A glycine, with no side chain to shield its backbone, sits in a loop flanked by threonines and charged helices on the target, a MarR-type helix-turn-helix domain protein from Pseudomonadota. An 81-residue minibinder was varied against this site. All structures were computed, and every binding outcome was inferred from them without measurement.

Target sequence: MPIRSKCACTRVRRAARVLTSLYDEALATTGLTIAQFALLRAVGRLETPNVSELAEEMALERSTLGRNVLVLQRMRLLDVTEGDDLRARRITMTTRAQRLVSSCLPKWEQAQRKVEARLGKEGVSTLFGLLERLEAVT

Starting binder: NELRELIREFRQHLADFREISGLFIEELAELRRKYRRASGAERERYREDIADLRAQVRRFLIGNFRYFVRIFARFRRAARQ

Each step applied swaps to the template, the best binder so far, and was judged against it.

The first step paired E19I in the binder's helix 1 with R59K in helix 2. Glu19 had formed a salt bridge with target Arg96, and Arg59 another with target Asp24. Binding was predicted to weaken sharply, and the binder could not be placed reliably. Isoleucine cannot pair charges and lysine has less reach than arginine, so either bridge may have suffered.

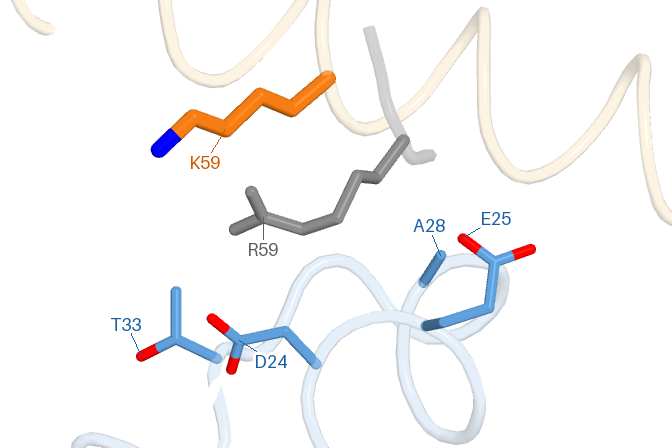
R59K near target Asp24, Glu25, Ala28 and Thr33, with the old side chain gray, the new one orange and target residues blue. In every panel, a dashed line is a polar contact in that particular model; the discussion ignores those that don't recur across predictions.

K34E and F60L came next. Lys34 in helix 1 had sat near the like-charged target Arg74, while Phe60 in helix 2 lay against target Thr29 and Gly31. The pair was predicted to weaken binding and left the pose uncertain. Any charge relief may have been outweighed by losing the aromatic ring.

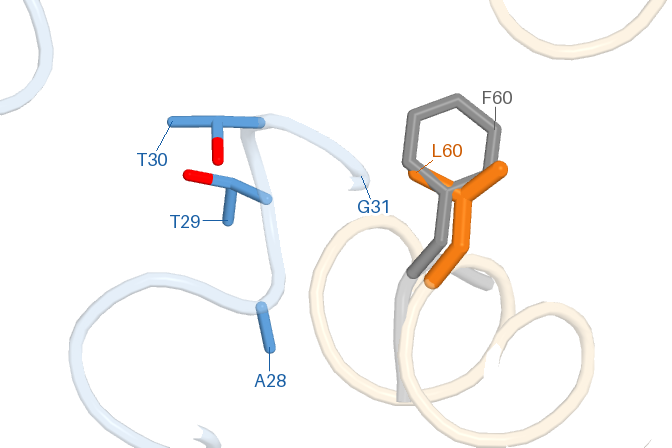
F60L beside target Ala28, Thr29, Thr30 and Gly31.

N64H replaced a helix 2 asparagine resting on target Thr29. Predicted binding weakened, again without a dependable pose. The bulkier ring may have fitted poorly so near the target.

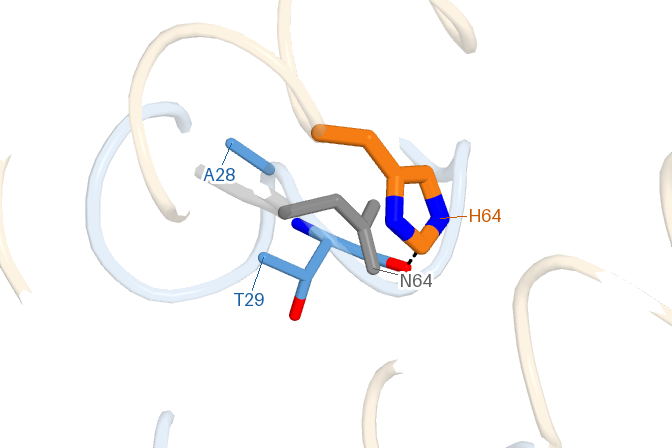
N64H beside target Ala28 and Thr29.

F24H and F60Q changed the phenylalanines, one on each helix, that met target Gly31. This was predicted to weaken binding, and no trustworthy arrangement emerged. Polar side chains probably made poorer covers for the flat glycine backbone.

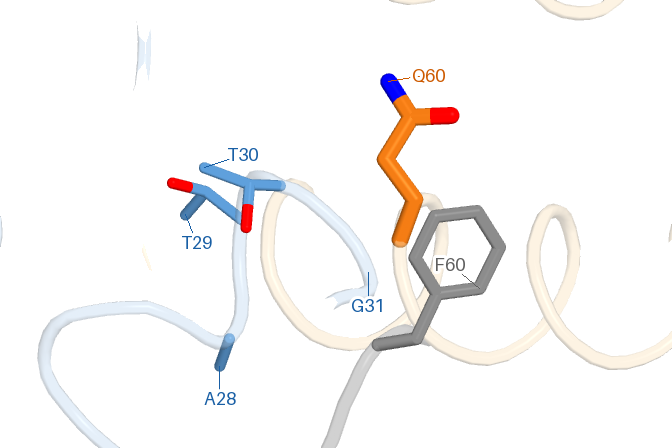
F60Q with target Ala28 through Gly31.

D16E and I20M altered helix 1, where Asp16 had no lasting contact and Ile20 grazed target Thr30 and Gly31. Together they were predicted to strengthen binding greatly, and this became the template. Glu16 brushed target Arg96, while Met20 kept the old light contacts and also reached target Met75, Arg96 and Leu100. Flexible methionine may have filled that surface better, though neither swap was tried alone.

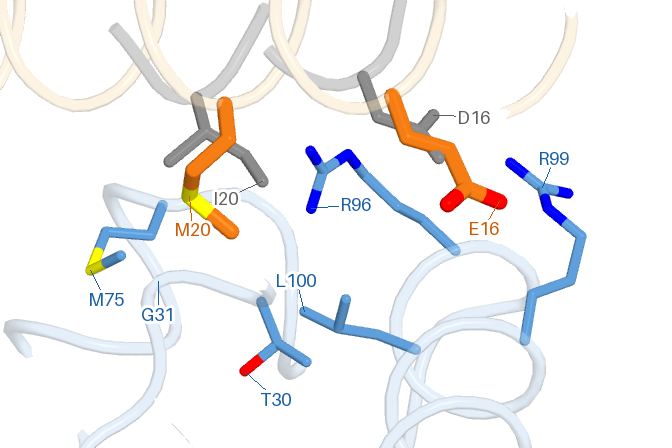
I20M and D16E among target Thr30, Gly31, Met75, Arg96 and Leu100.

R45Y exchanged a helix 2 arginine that leaned on target Arg67 despite their shared charge. The prediction was for weaker binding. Tyr45 made no persistent contact, suggesting that the packing had been worth more than the repulsion cost.

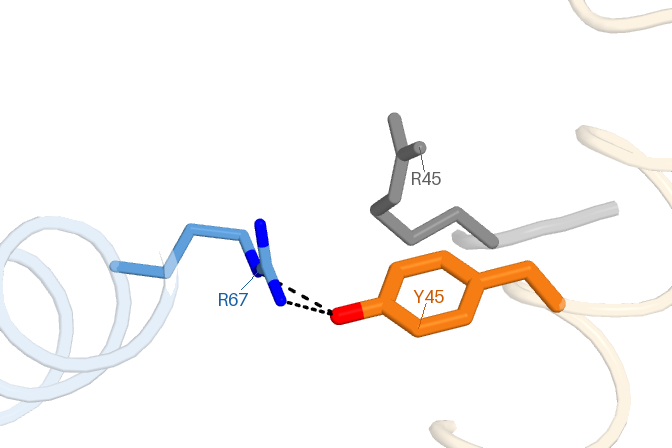
R45Y and target Arg67.

K34L was then combined with Q56S. Lys34 still neighbored target Arg74, and Gln56 in helix 2 touched target Thr33 and hydrogen-bonded to target Gln36 and the Gly31 backbone. Binding was predicted to weaken. Leu34 only skimmed Arg74, Ser56 kept just a faint touch on Thr33, and binder Leu23 left target Arg76. Serine was probably too short for glutamine's hydrogen bonds.

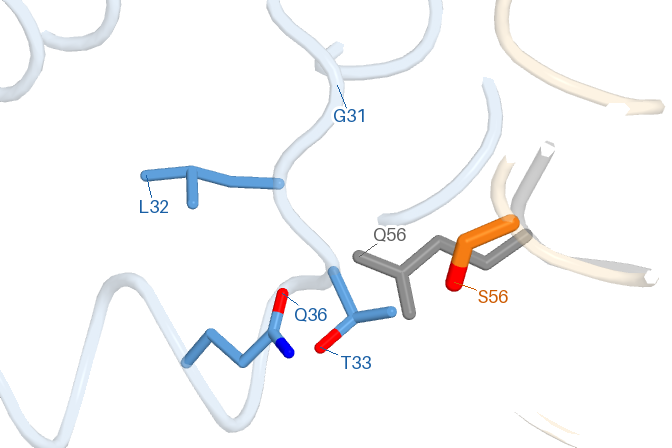
Q56S near target Gly31, Leu32, Thr33 and Gln36.

E26D shortened a helix 1 glutamate that grazed target Arg76, and F60Y added a hydroxyl to the ring lying over target Thr29, Thr30 and Gly31. Predicted binding stayed about level, and the template was kept. Asp26 lost contact, but Tyr60 covered the same stretch, presumably because the ring remained. Binder Glu16 gained a bridge to target Arg96 as binder Asn64 left Thr29.

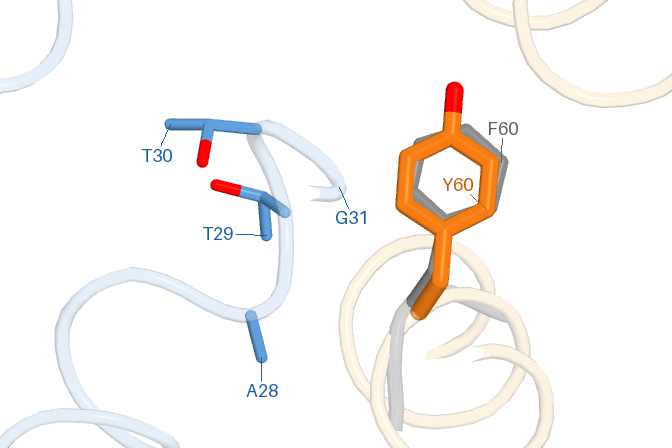
F60Y over target Ala28 through Gly31.

In F24Y with R66M, Phe24 had been nestled against target Gly31 and Met75, and Arg66 in helix 2 had bridged to target Glu25. A large weakening was predicted, with no reliable pose. Methionine could not keep the bridge, and the hydroxyl may have been unwelcome beside Met75.

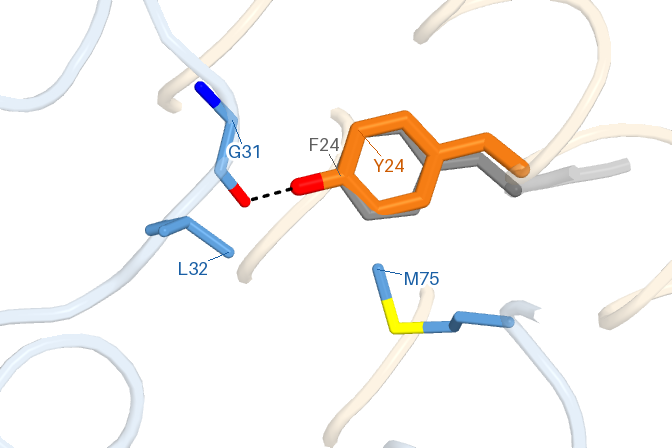
F24Y near target Gly31, Leu32 and Met75.

E16N and A73R followed. Glu16 had lightly touched target Arg96, while Ala73 in helix 2 had no stable contact. The swaps were predicted to strengthen binding and entered the template. Asn16 hydrogen-bonded to the backbone of target Thr30, whereas Arg73 stayed clear of the target. Binder His13, Met20 and Arg59 settled against target Thr29, Gly31 and Glu25 respectively, though binder Leu23 slipped from target Arg76. The new hydrogen bond was a plausible cause, but was not isolated.

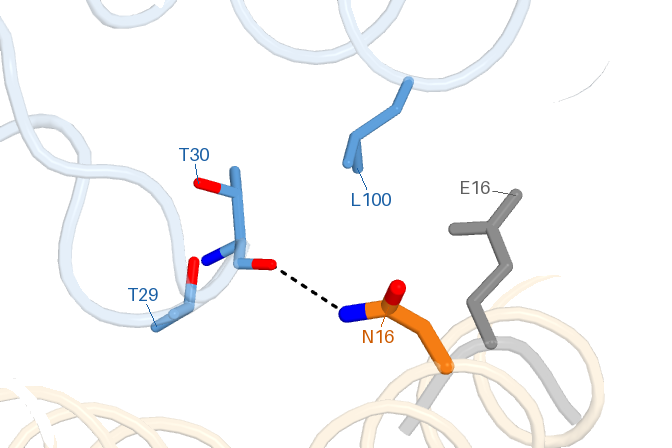
E16N near target Thr29, Thr30 and Leu100.

E30Y replaced a helix 1 glutamate that just reached target Arg74. Predicted binding strengthened, and the swap was carried forward. Tyr30 lay against Arg74, although binder Glu19 eased off target Arg96 while keeping its salt bridge. An aromatic face suits arginine's flat, charged end, which likely explained the gain.

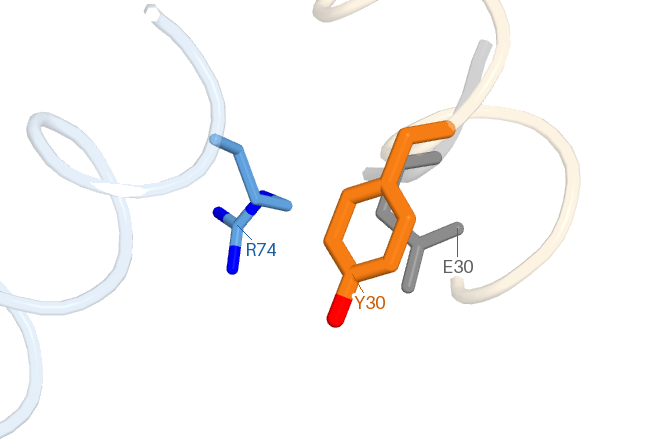
E30Y and target Arg74.

A38S changed a binder loop residue with no regular contact, and R45Q revisited the arginine resting on target Arg67. Binding was predicted to be essentially unchanged, so neither was adopted. Ser38 remained out of contact, and Gln45 kept the packing without the like charge, while binder Arg59 drew away from target Glu25. Contact seemed to matter more than charge at position 45.

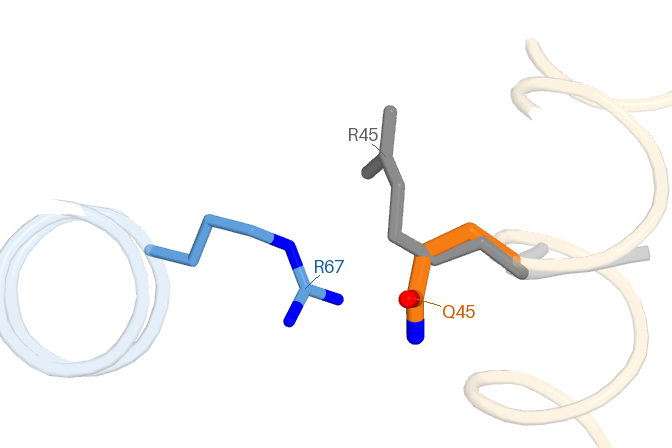
R45Q and target Arg67.

E27F and Y30D rearranged the helix 1 partners of target Arg74, which had a salt bridge from Glu27 and a ring from Tyr30. This was predicted to weaken binding. Phe27 met target Val71 and Arg74, Asp30 took over the bridge, and binder Arg45 stopped leaning on target Arg67. Acid and ring apparently were not interchangeable between these positions.

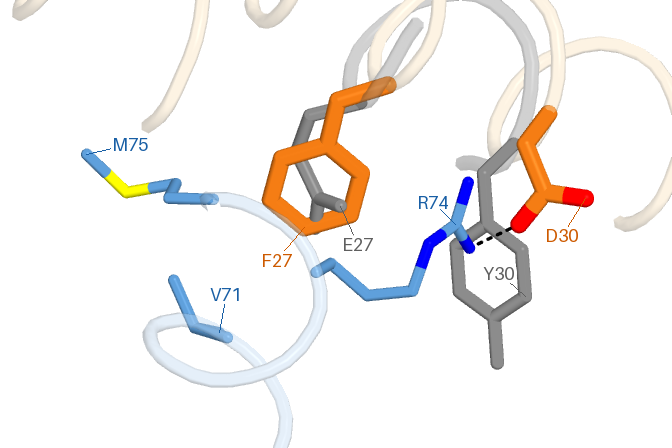
E27F and Y30D near target Val71, Arg74 and Met75.

E19N accompanied another F24Y. Glu19 had bridged to target Arg96, and Phe24 had covered target Gly31 and Met75. Weaker binding was predicted. Asn19 merely brushed Arg96, and Tyr24 hydrogen-bonded to the Gly31 backbone but lost Met75. The new bond seemingly could not repay the lost bridge and nonpolar contact.

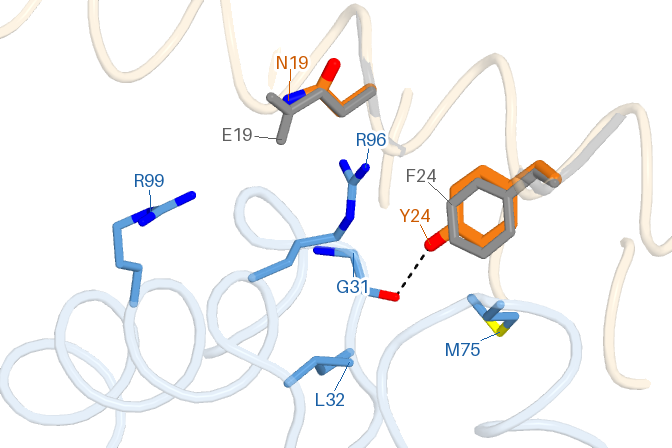
F24Y and E19N with target Gly31, Leu32, Met75 and Arg96.

H13L changed a helix 1 histidine skimming target Thr29 and Lys107, while F60E replaced the ring across target Thr29 to Gly31. The pair was predicted to weaken binding severely. Leu13 only grazed Thr29, and Glu60 traded the threonines for target Ala28, hydrogen-bonding to the Gly31 backbone. Binder Tyr67 reached Thr29, but binder Asn64 lost its bond to that residue's backbone and binder Arg59 left target Glu25. Burying a charge where the ring had been was probably costly.

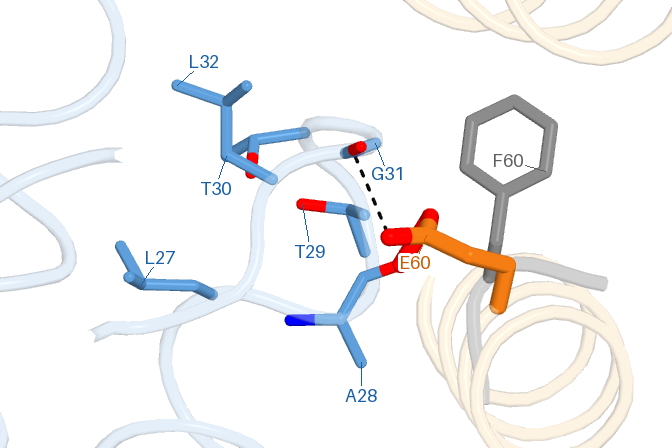
F60E beside target Leu27 through Leu32.

N16G and F60M both faced target Thr29 and Thr30, whose backbone Asn16 bonded to and which Phe60 covered along with Gly31. Predicted binding weakened. Gly16 made no lasting contact and Met60 held only Gly31; binder Glu19 moved onto target Arg96 while binder Arg59 left target Glu25. Losing hold of the threonines was the likely cause, and glycine may also have loosened the helix.

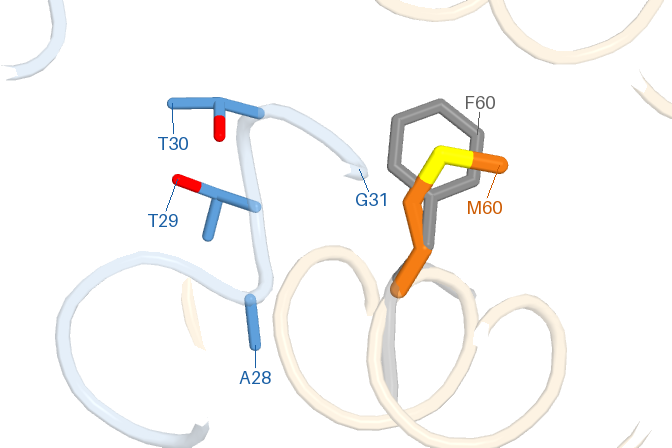
F60M with target Ala28 through Gly31.

E26Y was tried with F60E. Glu26 by then bridged to target Arg76, and Phe60 still spanned target Thr29 to Gly31. Binding was predicted to become much weaker, and the pose was unresolved. The missing bridge may have compounded the loss of the ring.

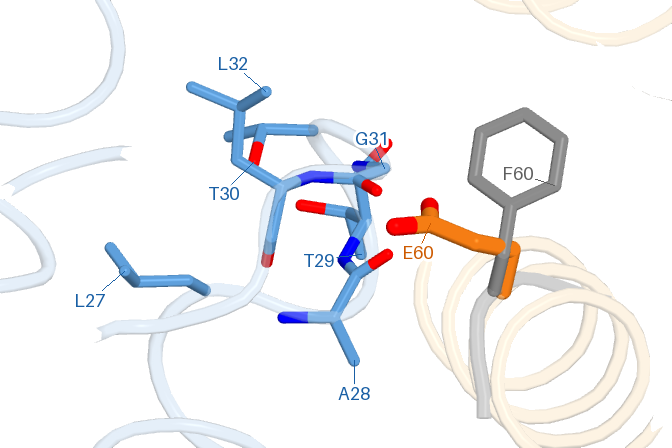
F60E, laid onto the earlier design's pose, beside target Leu27 through Leu32.

R45K and F60Y changed the arginine against target Arg67 and the ring over target Thr29 to Gly31. They were predicted to weaken binding. Lys45 kept the repulsion without the packing. Tyr60 retained its contacts, but binder Asn16 lost its backbone bonds and binder Met20 left Gly31. Since F60Y had earlier appeared in a neutral pair, lysine was a reasonable suspect, although the hydroxyl might have disturbed the newer Asn16.

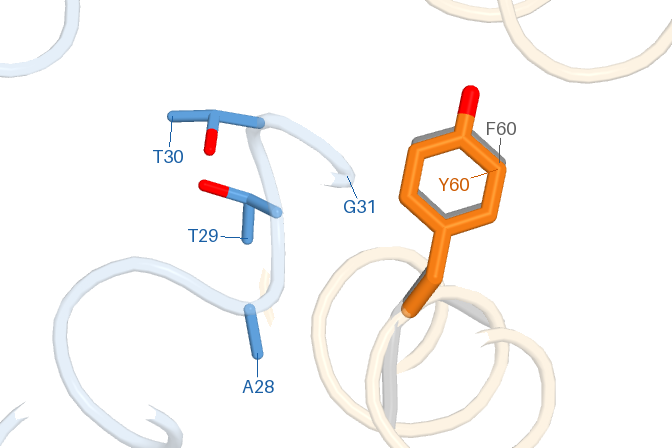
F60Y against target Ala28 through Gly31.

The best design overall was the template formed by E30Y, differing from the start by D16N, I20M, E30Y and A73R. It was predicted to bind far more strongly than the starting binder, with a confidently modelled interface.

Final binder: NELRELIREFRQHLANFREMSGLFIEELAYLRRKYRRASGAERERYREDIADLRAQVRRFLIGNFRYFVRIFRRFRRAARQ

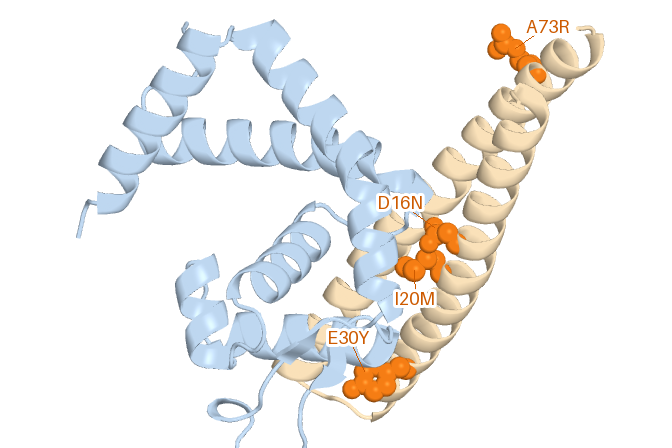
The final complex, with the target pale blue, the binder pale orange and side chains that differ from the start as orange spheres.

The predictions favored a binder that covered target Thr29 to Gly31 and Met75 with nonpolar side chains: phenylalanine at 24 and 60, supported by Met20 and Leu23. Around these, they favored the amides of binder Asn16, Gln56 and Asn64, which hydrogen-bonded to the exposed target backbone. Charges were best matched at the rim, with binder Glu19, Glu26 and Glu27 facing target Arg96, Arg76 and Arg74, and binder Arg59 facing target Asp24. Target Arg74 also suited a tyrosine at binder position 30, and target Arg67 an arginine or glutamine at 45.

The predictions disfavored histidine at binder position 64 and tyrosine at 45. On the less certain evidence of paired swaps, they also argued against a nonaromatic residue at 60, a polar ring at 24, shrinking 16 or 56 to glycine or serine, and giving up the salt bridges at the rim.